Designing a nanobody against ClpS

Our target is the bacterial ATP-dependent Clp protease adapter protein ClpS: MSTEVLEKRSTSTVRKPAPRYRVLLHNDDFNTMEYVVQTLMKAVAGMTQPQAVNIMMEAHTNGVALVITCALEPAEFYCETLKNHGLSSTIEPDE

Our starting binder is this nanobody: DVQLVESGGGLVQPGGSLRLSCAASESIFDNTLMAWYRQGPGEQRELVAVIIDEESPSYADSVKGRFTISRDNAKNMVYLLMSNLRPEDTAVYYCNRNPRGPWGQGTQVTVSS

A model of the two together, with the target as the first chain:
């Protein structure tokens, strides 16, 4: 399942040219699964419990999961927020 | 401490089915995450399925579509229905709430051709 960033409206008439970044969650065997789910729901606006559970499961089973794809500045914010809550997160360019 | 006791394992042919049970020693409330793990010979323990409430299960890709996790909070039970079993599903299966433990003895599932 892909998760898309809520993109900000711009007054420009040009399509959004900004490069996109993937925010990733890495496997975490130290925090409880419930904590990971709750933290994802708090950190990412609009994220539902089923989405958070699936992301947590993917990270556990595949080592890494996509949390959200967005512009660089929000991606950095999400990544830092997750890390500040004790989770393991990185960002990478989308494609 | 909540003790979790797994049962229902056994020897089964490929393509067969088994239903595993996990009994908890104390009440488990709604919104408490329960999980099934498995550990094959010489392998690390891996997460197989999770359920928070009766409507939010999630599965590892290797078992998706073949395994179904469910819970009955009134009976303090969690179940794993395994169908279309393959030799690769051979493992000791554990239920747990906390990946750091404590772990029960598990229940052995052997899928033999």
């Amino acid at each position: 399942m892909s998760t898309e960033v809520l993109e900000k409206r711009s007054t420009s008439t040009v399509r959004k040219p900004a490069p996109r970044y993937r925010v990733l969650l890495h496997n975490d065997d130290f925090n409880t699964m419930e904590y990971v789910v709750q933290t994802l729901m708090k950190a990412v606006a609009g994220m539902t419990q089923p989405q958070a559970v699936n992301i947590m499961m993917e990270a556990h089973t595949n080592g890494v999961a996509l949390v959200i794809t967005c512009a660089l500045e929000p991606a950095e914010f999400y990544c830092e927020t997750l890390k500040n809550h004790g989770l393991s997160s990185t960002i990478e360019p989308d494609e | 401490d909540v003790q979790l006791v797994e049962s229902g394992g056994g020897l089964v042919q490929p393509g067969g089915s088994l239903r595993l049970s996990c009994a908890a020693s104390e009440s488990i409330f709604d919104n408490t995450l329960m999980a099934w793990y498995r550990q094959g010979p010489g392998e690390q323990r891996e997460l197989v399925a999770v359920i928070i409430d009766e409507e939010s299960p999630s599965y590892a890709d290797s078992v998706k579509g073949r395994f179904t996790i469910s819970r009955d909070n009134a009976k303090n039970m969690v179940y794993l229905l395994m169908s279309n079993l393959r030799p690769e599903d051979t493992a000791v299966y554990y239920c747990n709430r906390n990946p750091r433990g404590p772990w029960g003895q598990g229940t052995q599932v052997t899928v033999s051709s």

The site is mostly helical. The target offers hydrophobic Met33, Val37, Val53 and Met57 among polar Glu34, Gln49, Asn54 and His60, with Asp28, Asp29, Asn31 and Thr32 in a loop. The binder meets it with Leu33 in CDR1, Leu47 in the framework and much of CDR2. Numbering is sequential along each chain and follows no antibody scheme.

Every structure and outcome here is a computational estimate, and none has been measured. Each round mutates the best design so far, which we call the baseline.

Round 1. We begin with T32I and L33V in CDR1 and R97N in CDR3. Binder Leu33 rests against target Met33 and Glu34, with a backbone hydrogen bond to the latter, while binder Thr32 grazes Glu34 and Arg97 grazes Met33. Carrying these mutations, the binder forms a weaker predicted interaction than the baseline. No reliable pose emerges to show why.

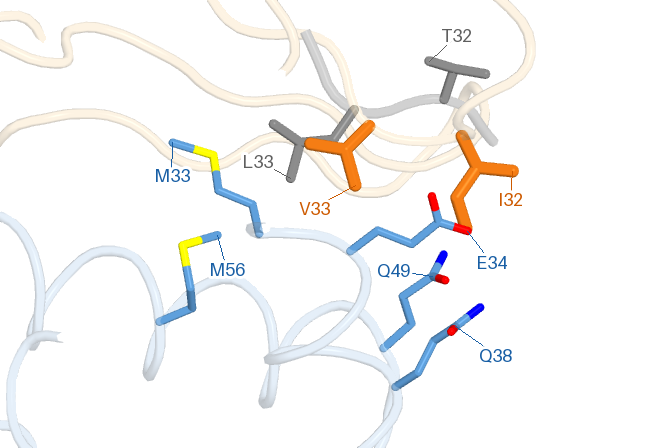
Binder L33V and T32I near target Met33 and Glu34, with old side chains gray, new ones orange and target residues blue. These views use one predicted model apiece and draw its polar contacts as dashes; the text follows the consensus of the predictions, so the two can differ.

Round 2. Next come I52H in CDR2 and R100E in CDR3. Binder Ile52 lies against target Val37 and Gln49, and Arg100 skims target Asp29 and Phe30. Upon mutation, the complex is predicted to form less readily. The pose is uncertain, so lost hydrophobic contact is only one possible cause.

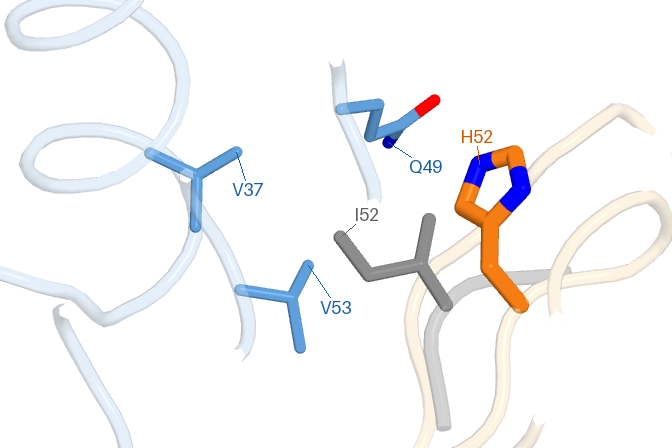
Binder I52H beside target Val37, Gln49 and Val53.

Round 3. P99K replaces a CDR3 proline that just reaches target Asp29. Were the binder to take it on, the expected result would be a large improvement in binding. Lys99 finds no lasting partner, though binder Ser58 now packs against target Asn54. The contacts hardly explain the gain; perhaps removing proline lets the loop settle differently. P99K joins the baseline.

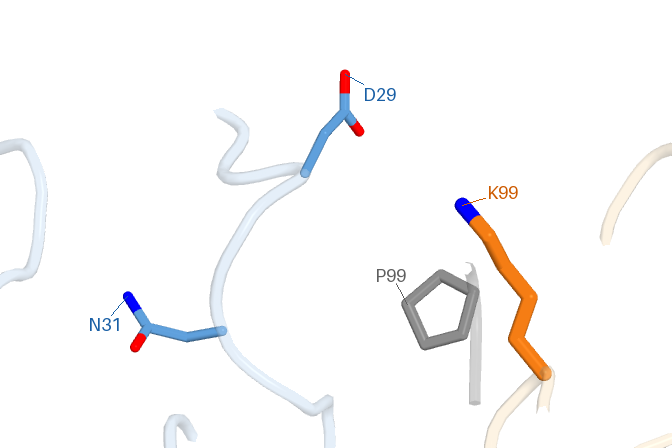
Binder P99K near target Asp29 and Asn31.

Round 4. Now we combine L33M, S56N and R100N. Binder Leu33 sits on target Met33 and Glu34, Ser56 in CDR2 hydrogen-bonds to target Gln49, and Arg100 brushes target Thr32. This variant, modelled with the target, is seemingly a far weaker binder. It cannot be placed reliably, and we cannot single out a cause.

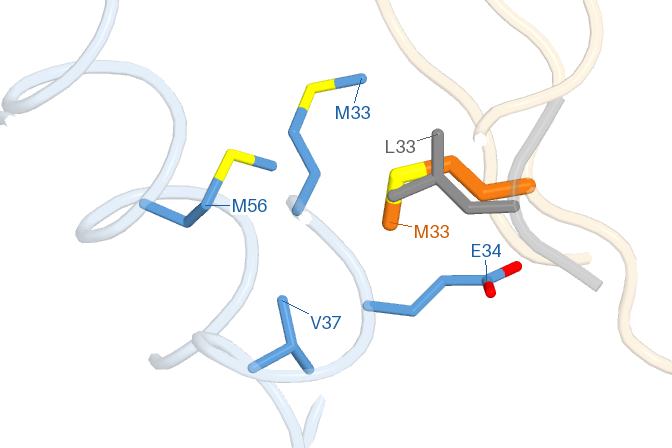
Binder L33M with target Met33, Glu34, Val37 and Met56.

Round 5. Consider T32S, L33P and S56T. Binder Thr32 lightly touches target Glu34, Leu33 has its backbone bond to that residue, and Ser56 bonds to target Gln49. When introduced, these mutations severely impair predicted binding. Proline lacks a backbone NH and might break the Glu34 bond, but there is no dependable pose to check.

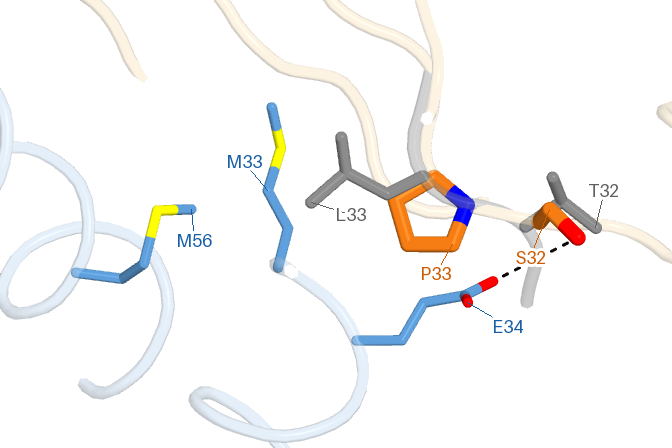
Binder L33P and T32S near target Met33, Glu34 and Met56.

Round 6. E55F, S56F and S58L all fall in CDR2. Binder Glu55 grazes target Pro50, and Ser56 bonds to target Gln49. Binder Ser58 nestles against target Val53, Asn54 and Met57, hydrogen-bonding to Asn54. Carrying all three, the binder forms a far weaker computed interaction, with no settled pose. The added bulk may crowd the target helix.

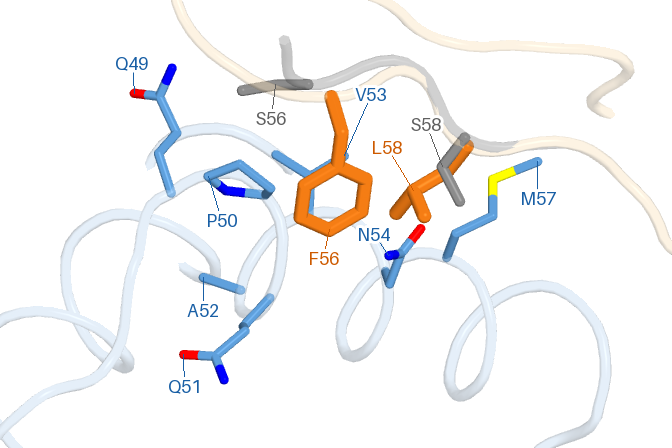
Binder S58L and S56F, laid onto the earlier pose, near target Gln49, Val53, Asn54 and Met57.

Round 7. S58A alone removes the hydroxyl from the serine that bonds to target Asn54. Upon this mutation, the complex is predicted to form about as readily, so the baseline stays. Ala58 still contacts target Val53, Asn54 and Met57, and binder Val50, Ile52 and Ser56 gain packing. The hydrogen bond appears dispensable, or its loss is offset.

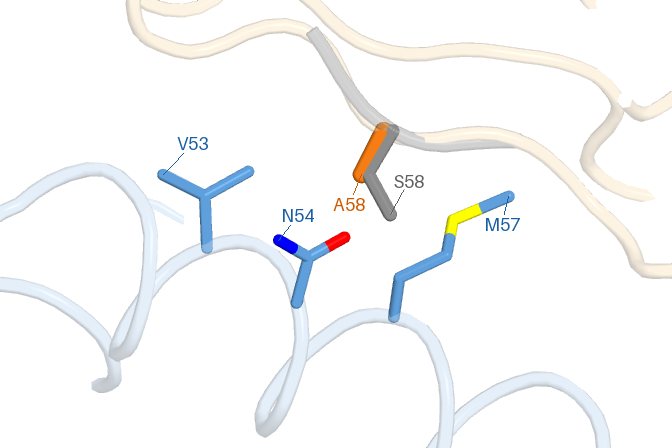
Binder S58A against target Val53, Asn54 and Met57.

Round 8. We pair I52E with S58V. Binder Ile52 currently leans on target Gln49 and Val53, and Ser58 on target Val53, Asn54 and Met57. Were the binder to adopt both, the predicted result would be a large loss of binding. No trustworthy pose is found. A charge beside Val53 could be costly, as could a branched side chain at binder position 58.

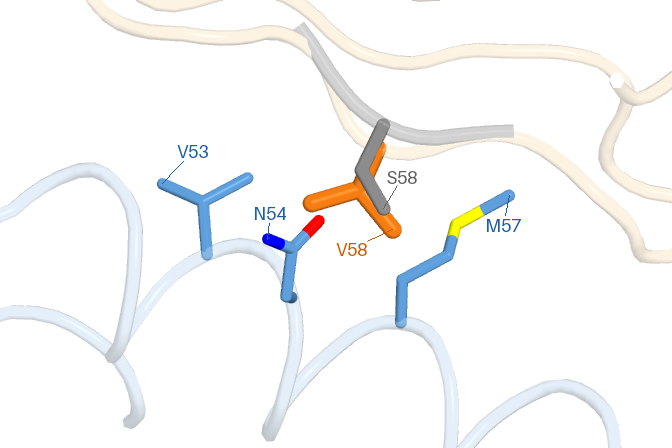
Binder S58V, laid onto the earlier pose, with target Val53, Asn54 and Met57.

Round 9. K99R changes the CDR3 lysine, which has no stable target contact. The modelled variant is seemingly no different as a binder, and we keep lysine. Yet Arg99 forms a salt bridge with target Asp29 and hydrogen-bonds to the backbone of target Asp28 and Asn31. The cost of ordering and desolvating arginine may cancel those gains.

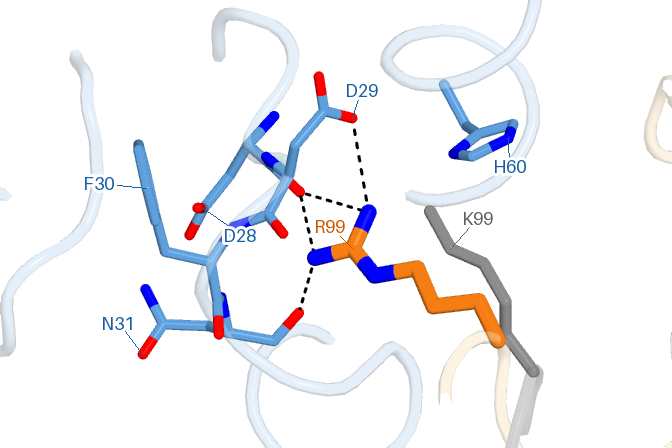
Binder K99R beside target Asp28, Asp29 and Asn31.

Round 10. Here we have T32Y, S58A and N98D. Binder Thr32 skims target Glu34, Ser58 bonds to target Asn54, and Asn98 in CDR3 bonds to the backbone of target Met33. When introduced together, they improve predicted binding, and all three enter the baseline. Asp98 bonds to the backbone of both Met33 and Glu34, binder Arg97 gains a salt bridge with Glu34, and Tyr32 stays peripheral. A carboxylate suits backbone NH groups, which may outweigh repulsion from Glu34, although N98D is never tested alone.

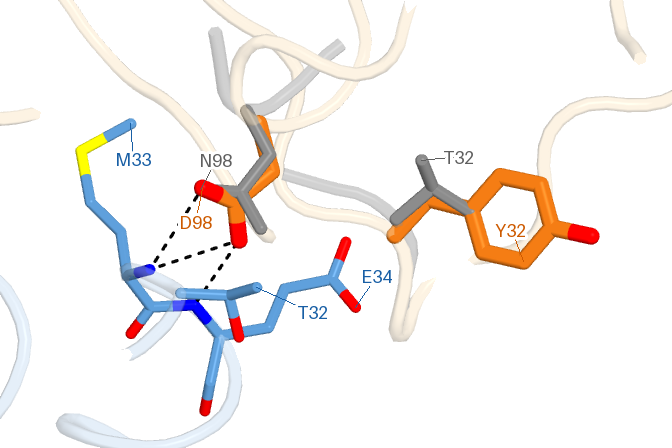
Binder N98D and T32Y with target Thr32, Met33 and Glu34.

Round 11. Back in CDR2, we try I52L, P57E and A58T. Binder Ile52 contacts target Val37, Gln49 and Val53, Pro57 brushes target Val53 and Asn54, and Ala58 rests on target Val53 and Met57. Carrying these, the binder forms a weaker predicted interaction. Thr58 restores the bond to Asn54, but Leu52 loses Val37 and binder Val50 leaves target Met33. The lost packing may matter more than the regained bond.

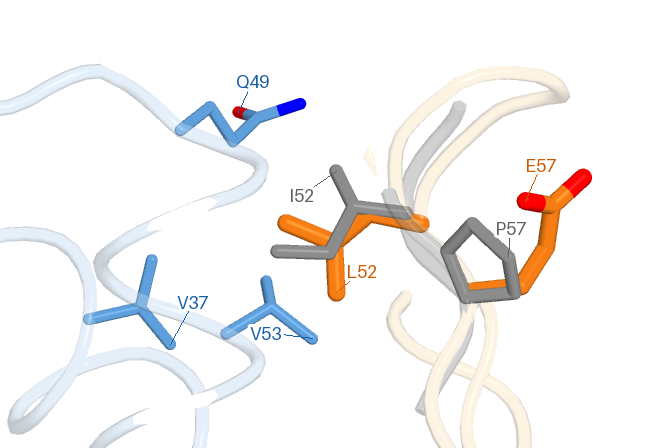
Binder I52L and P57E near target Val37, Gln49 and Val53.

Round 12. N31I comes with I52V. Binder Asn31 in CDR1 grazes target Glu34, and Ile52 touches target Val37, Gln49 and Val53. Upon these mutations, the complex is expected to form about as readily, and the baseline stands. Val52 gives up Val37, while binder Tyr32 settles on target Glu34, Val37 and Gln38, and binder Leu33 loses its hold on Glu34. This looks like an even trade.

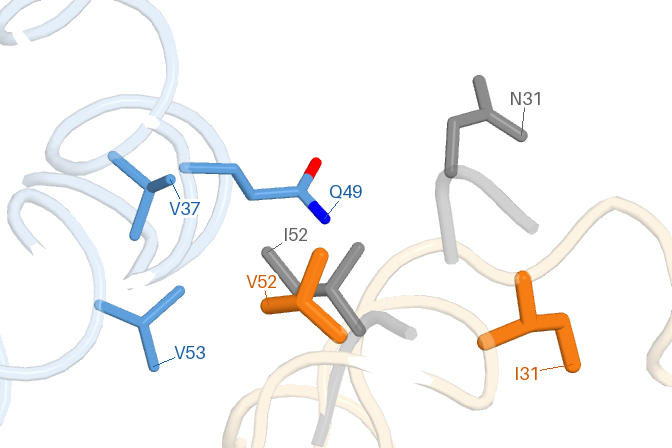
Binder I52V and N31I, shown with target Val37, Gln49 and Val53.

Round 13. R97Q and D98A neutralize two CDR3 charges. Binder Arg97 pairs with target Glu34, and Asp98 bonds to the target backbone at Met33 and Glu34. Were the binder to take these on, the computed result would be a loss of binding. Gln97 has no steady partner and Ala98 scarcely reaches Glu34. A new salt bridge from binder Lys64 to target Glu58 apparently cannot compensate.

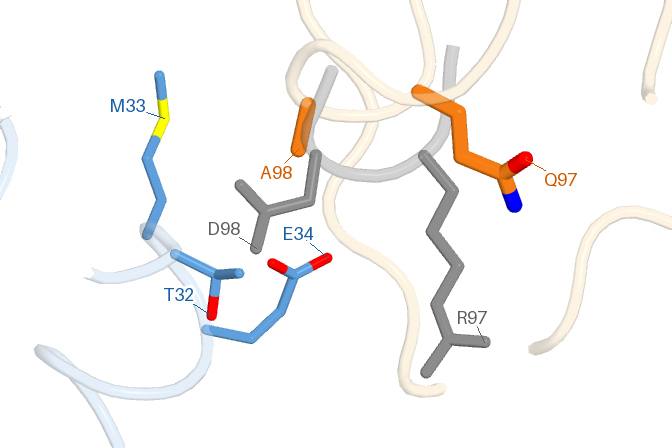
Binder D98A and R97Q beside target Thr32, Met33 and Glu34.

Round 14. I52V returns, now with P57T. Binder Ile52 lies on target Val37, Gln49 and Val53, and Pro57 skims target Val53 and Asn54. The modelled variant is seemingly a stronger binder and becomes the baseline. Val52 retains only Gln49 and Thr57 remains marginal, so contacts do not explain it. Given round 12, freeing the backbone from proline is plausible, but neither mutation is isolated.

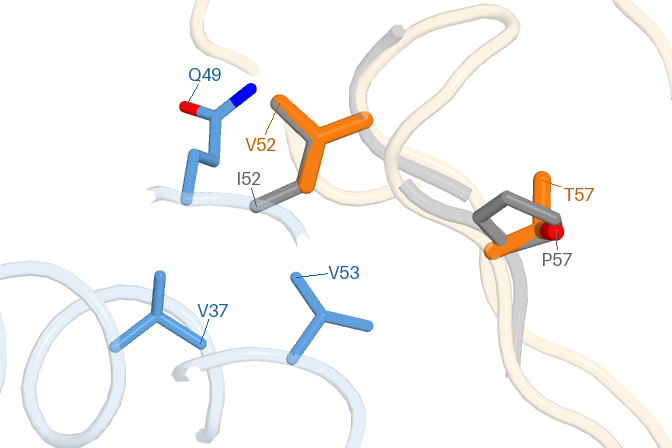
Binder I52V and P57T near target Val37, Gln49 and Val53.

Round 15. S56T adds a methyl group to the serine that touches and hydrogen-bonds to target Gln49. When introduced, it impairs predicted binding. Thr56 contacts target Gln49 and Val53 but loses the hydrogen bond, suggesting that branching turns the hydroxyl away from its partner.

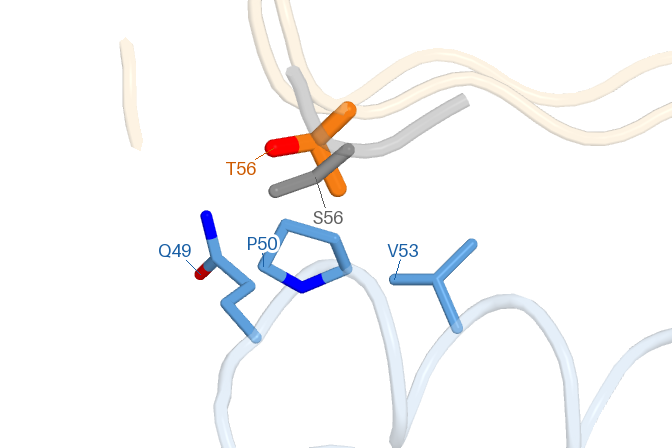
Binder S56T with target Gln49, Pro50 and Val53.

Round 16. V52S replaces the valine resting against target Gln49. Carrying it, the binder forms a weaker modelled interaction than the baseline. Ser52 hydrogen-bonds to Gln49, but binder Ser56 stops packing there, and binder Arg97 loses its bridge to target Glu34. Nonpolar contact at this position may seat the binder better than another polar bond.

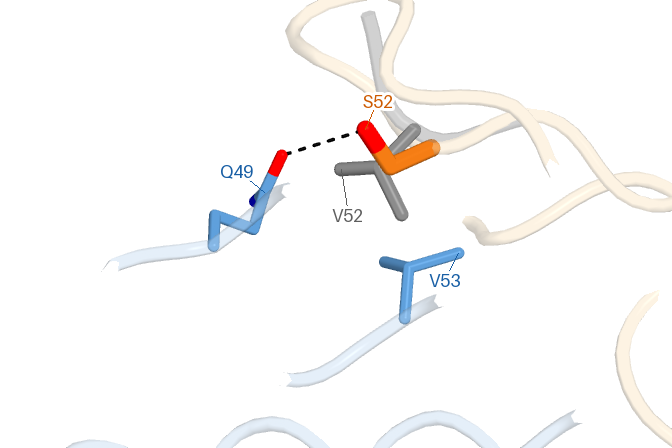
Binder V52S beside target Gln49 and Val53.

Round 17. L33I, S56N and R97Y span all three CDRs. Binder Leu33 and Arg97 both engage target Glu34, and Ser56 bonds to target Gln49. Upon these mutations, the complex is predicted to form far less readily. Asn56 keeps its bond, but Ile33 loses the backbone bond, Tyr97 finds no stable contact, and binder Leu47 and Val50 leave target Met33. A loosened grip around Met33 and Glu34 is the likely reason.

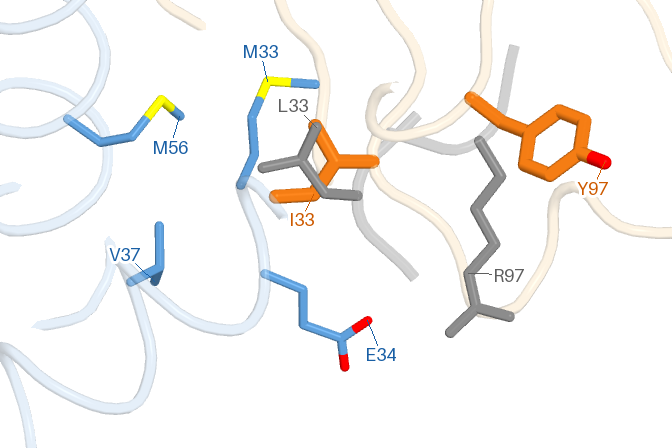
Binder L33I and R97Y near target Met33, Glu34 and Val37.

Round 18. L33W enlarges the leucine lying on target Met33 and Glu34. This variant, modelled in the complex, is seemingly a far weaker binder. Trp33 additionally reaches target Val37 and Val53, but Glu34 loses both the backbone bond and its salt bridge with binder Arg97. The large ring probably pushes the binder out of register.

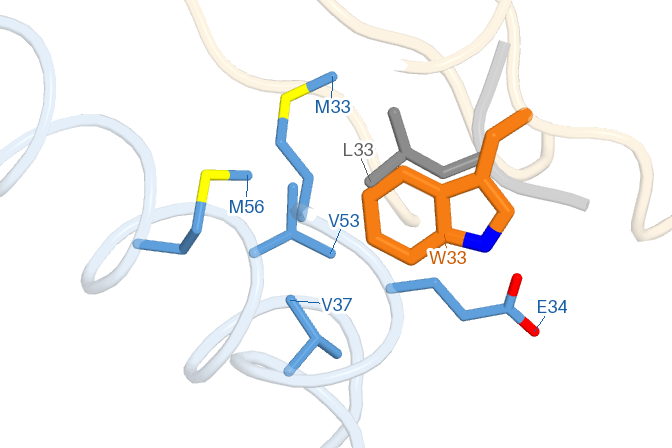
Binder L33W among target Met33, Glu34, Val37 and Val53.

The best design is therefore the one from round 14, predicted to bind far better than the start, with a confidently modelled interface. It carries T32Y, I52V, P57T, S58A, N98D and P99K: DVQLVESGGGLVQPGGSLRLSCAASESIFDNYLMAWYRQGPGEQRELVAVIVDEESTAYADSVKGRFTISRDNAKNMVYLLMSNLRPEDTAVYYCNRDKRGPWGQGTQVTVSS

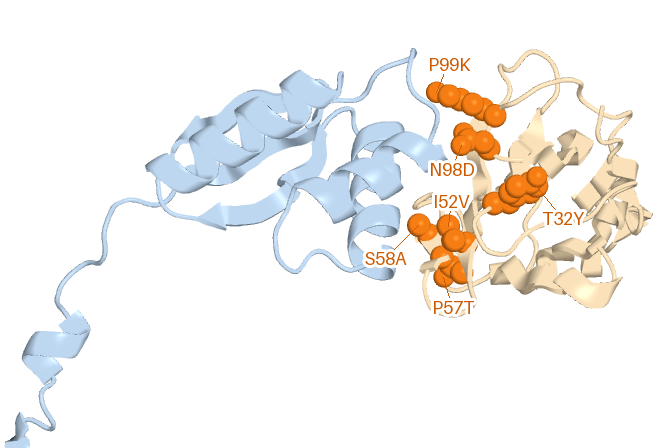
The whole final complex, with the target pale blue, the binder pale orange and side chains that differ from the start as orange spheres.

So what does ClpS want? Around target Met33 and Glu34, the predictions favor binder Leu33 for packing and a backbone bond, Arg97 for a salt bridge, and Asp98 to accept hydrogen bonds from the target backbone. Binder Leu47 and Val50, never varied, add hydrophobic contact with Met33. At binder position 99, lysine is preferred to proline, and arginine does about as well.

Along the target helix from Gln49 to Met57, they favor valine or isoleucine at binder position 52, Ser56 bonding to Gln49 alongside binder Asp53, and a small alanine or serine at binder position 58.

In the binder, they disfavor tryptophan at 33, serine at 52, threonine at 56, and removing Arg97 and Asp98 together. Larger residues at 58 and other replacements of Leu33 also fare poorly, though only in combinations. Above all, the predictions favor preserving the fit around target Met33, Glu34 and Gln49 over simply adding contacts.